Redesigning a minibinder against bacterial gluconokinase

Target, gluconokinase: MSAQHIVIMGVSGSGKSTVGALLAPLLGIDYRDGDDMHPQENIDKMAQGIALNDKDRWPWLESIGSWLAQQPDGAIVGCSALKRSYRDLIRSHCNTVIFVHVHGDFDTLYQRMNNRPGHFMPPTLLQSQWDTLEALSADEVGRVFDILDPPEKIAQQAASWIREVAVS

Starting binder: SEERFERVFERNRPTIKRAYKKRLARMRALGFDISDEELERLLDIENGYDFFYAALKLFAEVPLN

Modelled complex:
Amino acid sequence: MSAQHIVIMGVSGSGKSTVGALLAPLLGIDYRDGDDMHPQENIDKMAQGIALNDKDRWPWLESIGSWLAQQPDGAIVGCSALKRSYRDLIRSHCNTVIFVHVHGDFDTLYQRMNNRPGHFMPPTLLQSQWDTLEALSADEVGRVFDILDPPEKIAQQAASWIREVAVS
Amino acid sequence: SEERFERVFERNRPTIKRAYKKRLARMRALGFDISDEELERLLDIENGYDFFYAALKLFAEVPLN
């Protein structure tokens, strides 16, 4: 694999941006927060507290895949990508994309999110994301990393795994 | 290359600093602490490889009780 196209997936509060920012230098490629790629309509809905539906997500997910495919040196995007269908859509626009799932059990995620200053996530919002999460299937190119490991270790292990995938 | 690693690390430094400040605040709420002075010394490390090593060491020494 000459170019490395990576999505860091997982529920909010799992540490996707921390892992992504650390992984970027290890692979020598840029990291981008997928939330910055939403069309304005989605941004407005979220600002009003309105949950996005799949029709809202479709163009956003397409833009993530398309943007990744246009990065000749590769790139990392942080995107929850909780459903298999979301991951399939990204892959349809960037068939070389692989997934790094930053994962923890519900209780660990809950404690992490409620102990962050300036960031409070109600239990119902975390529960909704958790209930939406569809684990990586065996036929998907991706790997799960446990948030009990420090993000530096996750980034180093992910870089090693991604290099192994690129060789095979 | 080391030069590419350090260039990309520098580009991500603002995101890393924000993430680590949030990490420390969360750890303090759980009863674990690293002084603000120790965090700032970590975040001021220029070399990205040295940062990774120092961060692993600093957070491994935080008491779990």

All structures here are computed, and so is every verdict on whether a substitution strengthens, weakens or preserves binding.

1. Q: Is there any binding benefit from R4->H + F5->I + F9->L + R23->M? A: None; the set is a large predicted liability. In the starting binder's first helix, R4 and R23 form salt bridges with target D73 and E152, while F5 and F9 cover target P25. The variant gives up those charges and rings together and cannot be docked reliably, so no one substitution can be blamed.

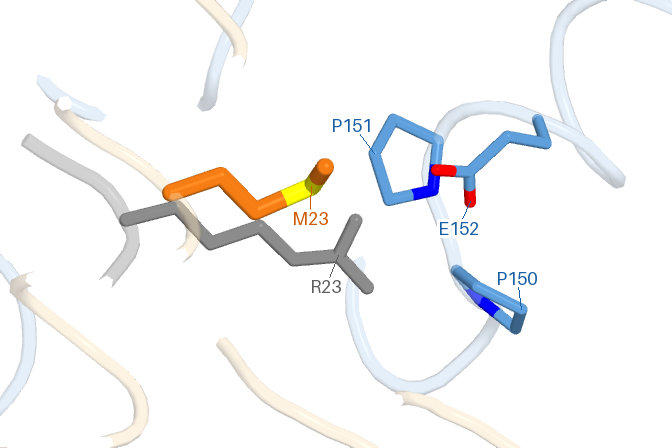
R23->M, laid onto the earlier pose near target P150, P151 and E152, with the old side chain gray, the new one orange and target residues blue. Each close-up shows one of several predicted models, with close polar atoms joined by dashes; the text goes by what most predictions agree on, which may be fewer bonds.

2. Q: Is N12->R deleterious to binding? A: Yes, severely so in the prediction. Binder N12 rests against target A21, and with arginine there, no convincing complex emerges. The long, charged side chain may not fit so close to the target's helix.

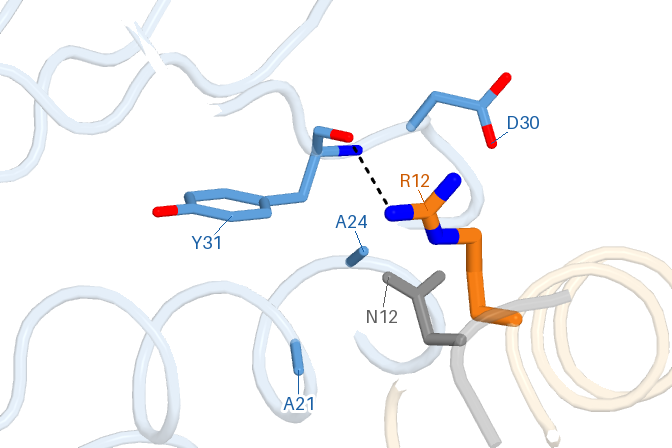
N12->R near target A21, A24, D30 and Y31.

3. Q: Could V8->T cost the binder some of its grip? A: No, the predicted grip tightens, and this becomes the running best. Threonine, similar in size but more polar, keeps valine's contacts with target P25 and G28 and trades A24 for I29. Binder N12 and T15 leave target A21, N12 to hydrogen-bond with D30 and T15 to meet Y31. The gain may come from this resettling toward the target's strand.

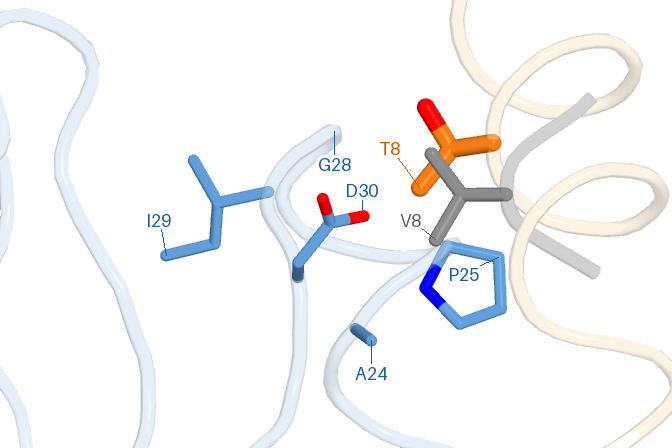
V8->T near target A24, P25, G28, I29 and D30.

4. Q: Does T8->A + Y20->F + L30->F + L56->K compromise recognition of the target? A: No, predicted recognition improves, and all four are carried forward in the new running best. Binder A8 still fits against target P25 and G28. F20 stays on target L22 but lacks the hydroxyl that bonded to E152, F30 lies against target Q111 and R112, and K56, in the third helix, brings a positive charge beside E152. Binder R11 and N12 also gain hydrogen bonds to the target backbone, and R18 pairs with target D36. This variant alone cannot apportion the credit.

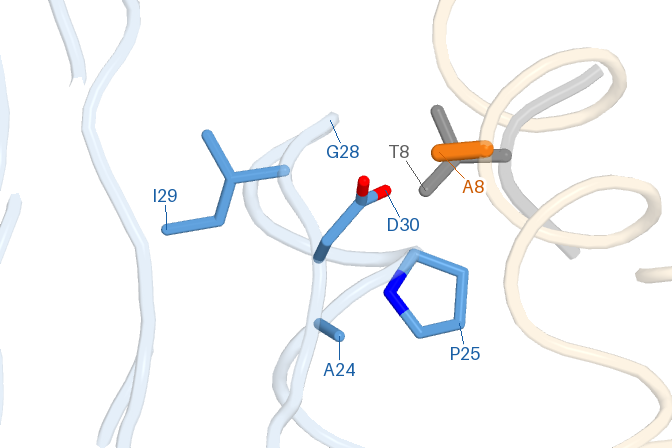
T8->A near target A24, P25, G28, I29 and D30.

5. Q: Is the N65->Q variant an improvement over the running best? A: No, it is predicted to be on par, and is not kept. The binder's last residue goes from grazing target R112, P150 and P151 to lying against the prolines and making a backbone hydrogen bond with R112. Contacts at a presumably mobile chain end may be worth little.

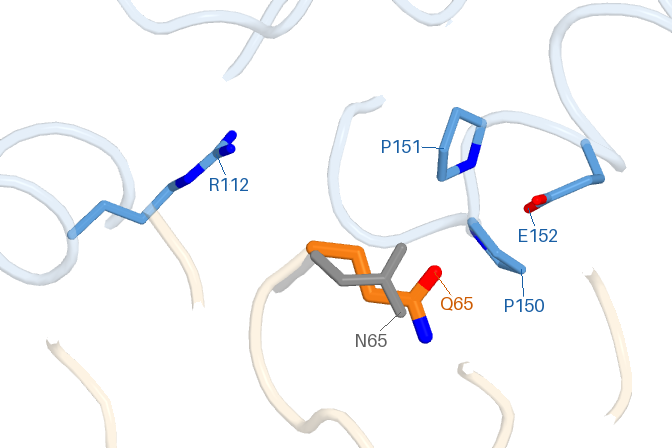
N65->Q near target R112, P150, P151 and E152.

6. Q: Is R11->V + A19->S + R23->E + R26->W likely to harm binding? A: Yes, the predicted harm is large. Binder R11 and R23 give up their salt bridges with target D30 and E152, and the pose shifts. New hydrogen bonds, from binder S19 to target S17 and E23 to T18, do not compensate, nor does W26 reaching target G15. Stripping positive charge from a face that meets acidic residues is a plausible cause.

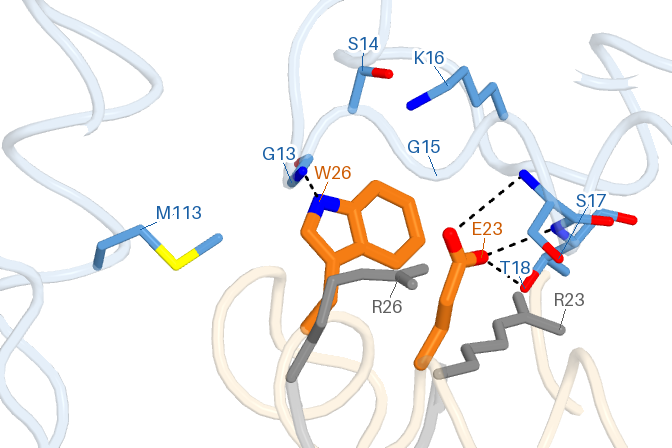
R26->W and R23->E near target G13 through T18 and M113.

7. Q: Does R23->K + R28->Y + F52->M + N65->Y bring any binding benefit? A: None; predicted binding falls sharply. Binder K23 keeps the charge but not the bridge to target E152, suggesting that arginine's reach matters. M52 holds target L22 and L26 but loses P25. Binder position 28 has no lasting contact either way, and Y65 gains contacts at the tail. Salt bridges to target D33 and D36 also disappear.

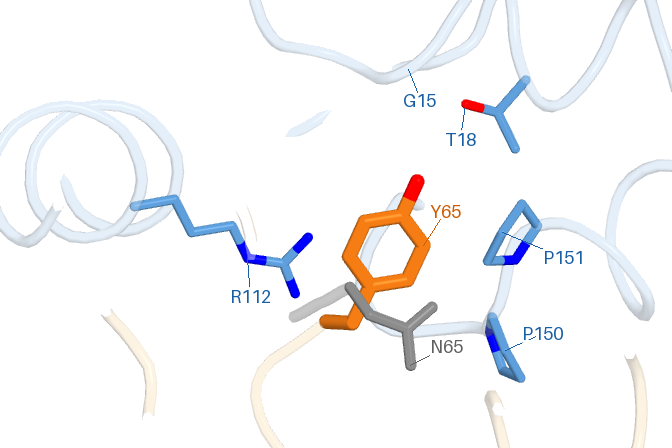
N65->Y near target G15, T18, R112, P150 and P151.

8. Q: Is F5->Q deleterious to binding? A: Yes, strongly, according to the prediction. Binder F5 covers the nonpolar target pair P25 and L26, and with glutamine the complex has no dependable placement. A polar amide is probably a poor stand-in for the ring on this greasy patch.

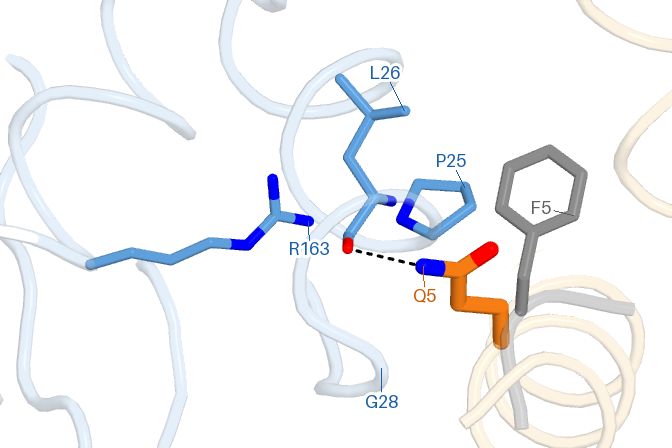
F5->Q near target P25, L26, G28 and R163.

9. Q: Could L64->Y loosen the binder's grip? A: No, the predicted grip stays about as before, and the running best stands. In the binder's tail, L64 touches target T108 and makes a backbone hydrogen bond with R112, whereas tyrosine only brushes R112. Those tail contacts appear dispensable.

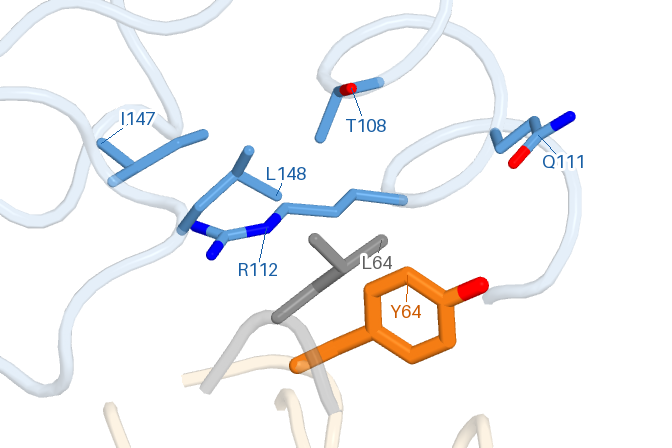
L64->Y near target T108, Q111, R112, I147 and L148.

10. Q: Does G48->L compromise recognition? A: No, predicted recognition is essentially unaffected, and G48 stays. Leucine in the binder's third helix reaches target P25 and L26, which glycine did not. But binder F5 and A8 lose P25, and R11 loses its bond to the target backbone, so the gains and losses may cancel.

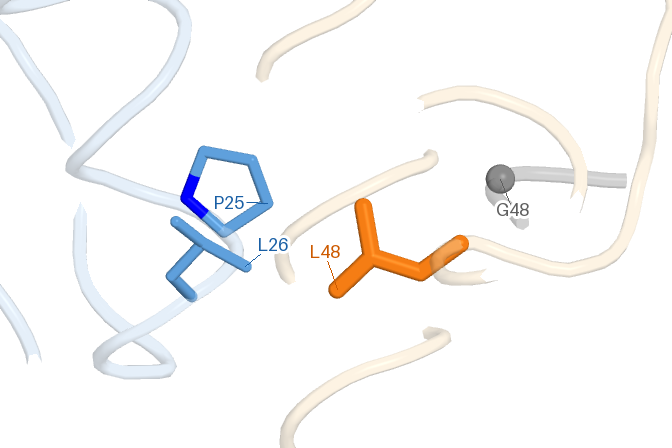
G48->L near target P25 and L26.

11. Q: Does F5->Y + A8->E + F30->H + F52->T improve on the running best? A: No, it is a long step backward in predicted binding, with no trustworthy binding mode. Binder F5, A8 and F52 all surround target P25, and F30 meets target Q111 and R112. Every replacement is more polar, which probably spoils the hydrophobic fit, though their effects cannot be separated.

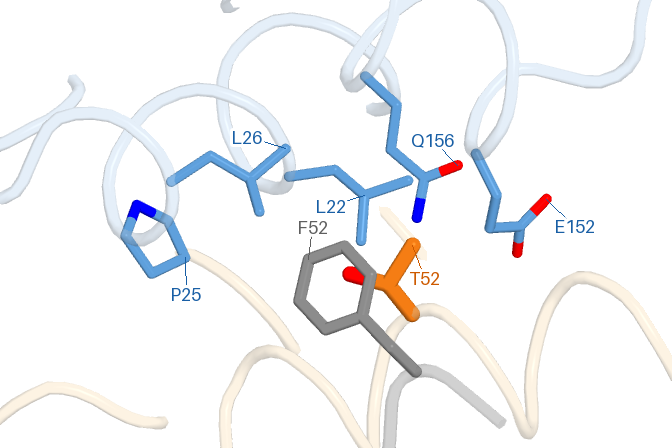
F52->T, laid onto the earlier pose near target L22, P25, L26, E152 and Q156.

12. Q: Is R11->G + N12->S + R23->Q + K56->E likely to be harmful? A: Yes, likely very harmful, as the modelling finds no settled complex. Binder R11 and R23 had paired with target D30 and E152, and N12 had bonded to the backbone of target I29 and Y31. Removing those side chains while putting an acid at binder position 56, beside target E152, plausibly turns attraction into repulsion.

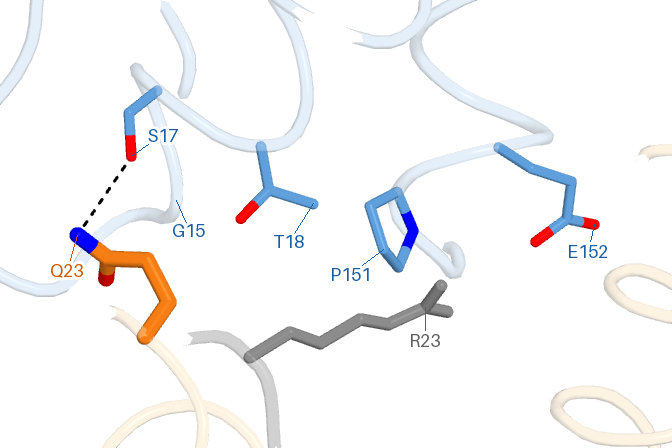
R23->Q near target G15, S17, T18, P151 and E152.

13. Q: Any binding benefit from R23->Y + F52->L + A55->Y + L64->Y? A: None; it is a major predicted liability. Binder Y23 cannot form the salt bridge to target E152, and L52 only skims target L22, where phenylalanine spanned L22, P25 and L26. Y55 does reach E152, but the pose shifts and Y64 drifts off the target. Since L64->Y was neutral alone, suspicion falls on the other three.

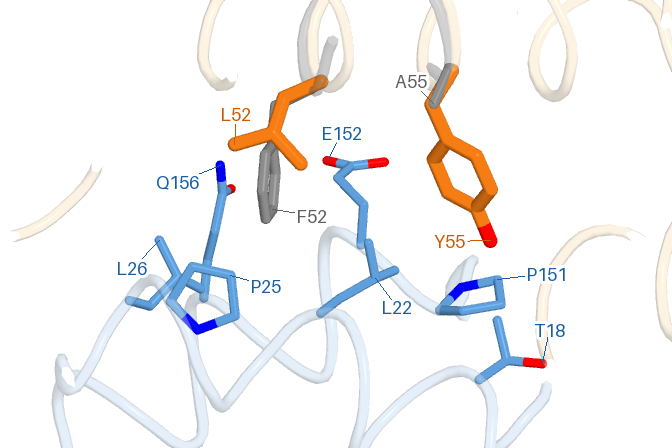
F52->L and A55->Y near target T18, L22, P25, L26, P151, E152 and Q156.

14. Q: Is A29->R deleterious to binding? A: No, it is predicted to be neutral, and is not adopted. Binder A29 sits against target R116, joined backbone to backbone. Arginine instead bonds to the backbone of target R112 and touches N115, apparently an even trade. The bridge between binder K22 and target D33 also goes, without evident net cost.

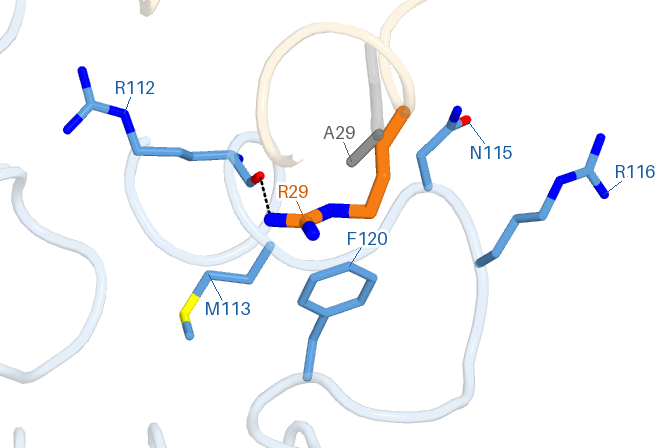
A29->R near target R112, M113, N115, R116 and F120.

15. Q: Could R11->L + I16->W + A19->F + F30->A cost the binder some grip? A: Yes, the predicted grip loosens drastically, leaving no credible docked structure. Binder I16 and A19 sit against target A21 and S17, where large rings may not fit. The variant also removes the charge facing target D30 and the ring beside Q111 and R112, so crowding is only one possible cause.

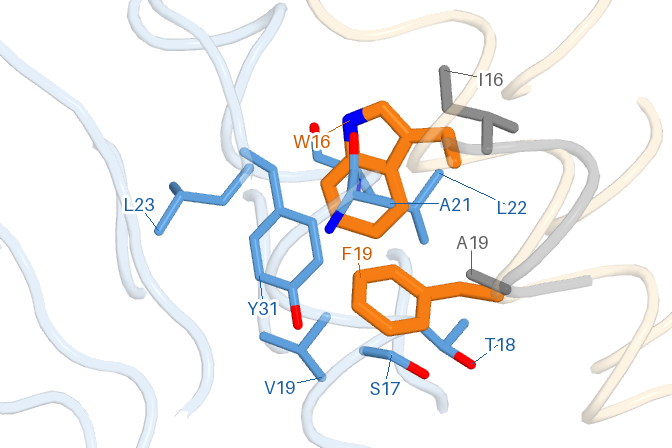
A19->F and I16->W, laid onto the earlier pose near target S17, T18, A21, L22 and Y31.

16. Q: Does R4->A + K22->R + R26->L + L64->P compromise recognition? A: Yes, predicted recognition is badly compromised. Binder L26 removes a like-charge pairing with target R112, but position 22 trades its bridge to target D33 for an awkward approach to R116, and binder R23 now nears R112. Repulsion may thus have been relocated instead of relieved. Binder A4 scarcely reaches target G28 and the bridge to D36 is lost, while P64 keeps its backbone bond.

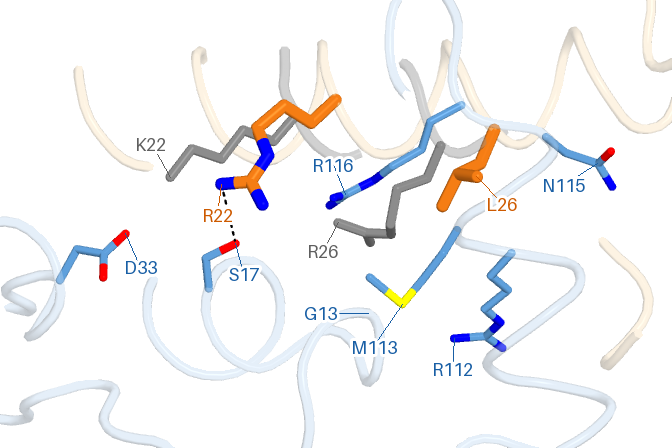
R26->L and K22->R near target G13, S17, D33, R112, N115 and R116.

17. Q: Is A19->S + F20->Y + K22->D + L64->F an improvement over the running best? A: No, it is a predicted step backward. Binder Y20 regains its hydrogen bond to target E152, S19 moves from target S17 to T18, and F64 leans on R112. However, D22 cannot pair with the similarly charged target D33, and binder R18 loses D36. Weaker charge matching may outweigh the restored bond.

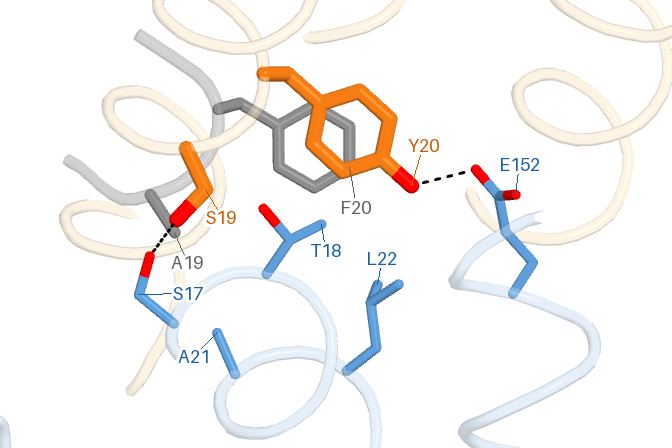
F20->Y and A19->S near target S17, T18, A21, L22 and E152.

18. Q: Is F30->V likely to harm binding? A: Yes, the prediction is plainly worse. At the end of the binder's first helix, valine touches target N115 instead of Q111 and R112, and the salt bridges to target D33 and E152 are lost. The broad ring may help seat the whole helix.

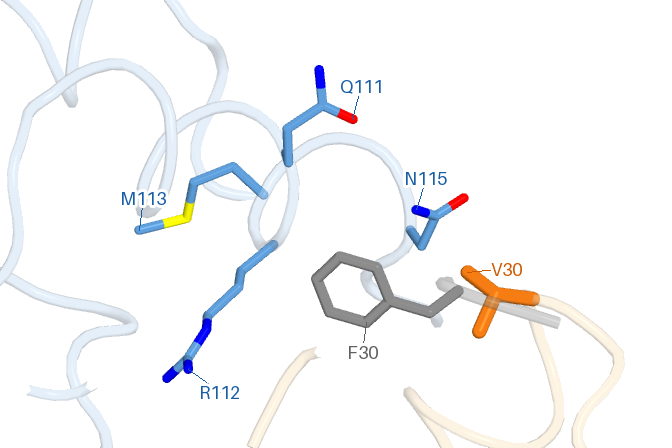
F30->V near target Q111, R112, M113 and N115.

19. Q: Is there any binding benefit from F30->L? A: None; restoring the starting residue is a predicted liability. Like valine, leucine meets target N115 instead of Q111 and R112, and here the bridges to target D33 and D36 vanish. Hydrophobicity alone seems insufficient, which suggests that phenylalanine contributed to variant 4's gain.

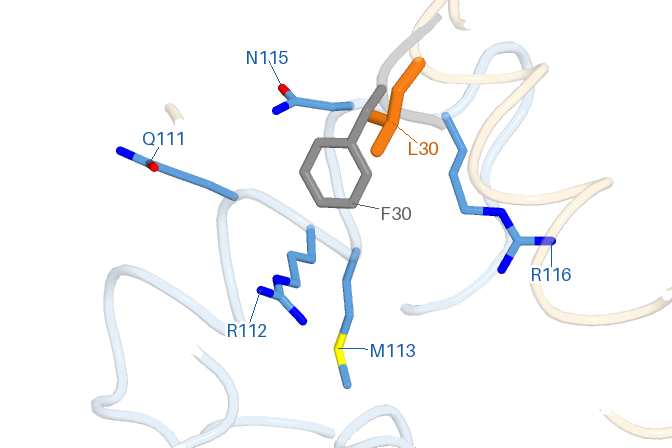
F30->L near target Q111, R112, M113, N115 and R116.

The overall best is variant 4, which differs from the start by V8->A + Y20->F + L30->F + L56->K and has a confidently modelled interface.

Final binder: SEERFERAFERNRPTIKRAFKKRLARMRAFGFDISDEELERLLDIENGYDFFYAAKKLFAEVPLN

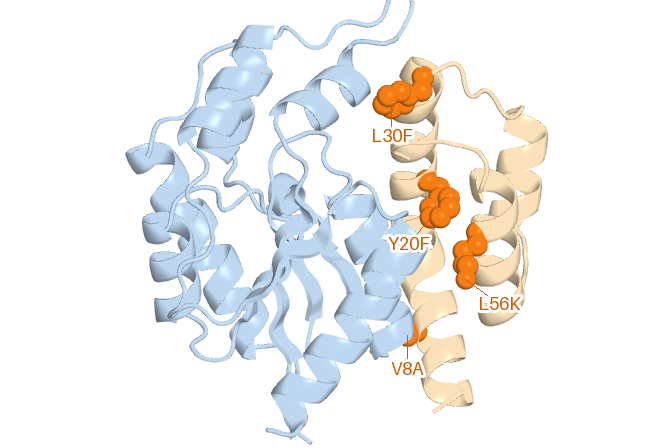
The final complex, with the target pale blue, the binder pale orange and side chains that differ from the start as orange spheres.

What does this target want? The predictions favor nonpolar cover for target L22, P25 and L26, supplied by binder F5, F9, F20 and F52, with a small residue at position 8. They also favor phenylalanine at binder position 30, against target Q111 and R112, and a compact asparagine at 12, bonding to the target backbone. Single substitutions support F5, N12 and F30 most directly.

Around these, the predictions favor positive side chains facing the target's acids: binder R11 at D30, R18 at D36, K22 at D33, and R23 and K56 at E152. Every variant replacing R11 or R23 fares far worse, though always alongside other substitutions.

They disfavor glutamine at binder position 5, arginine at 12 and aliphatic residues at 30. With less certainty, they warn against bulk at 16 and 19, smaller side chains at 52, and acids facing the target's acids. Binder positions 29, 48, 64 and 65 tolerate the single substitutions tried, but new contacts there bring no predicted gain.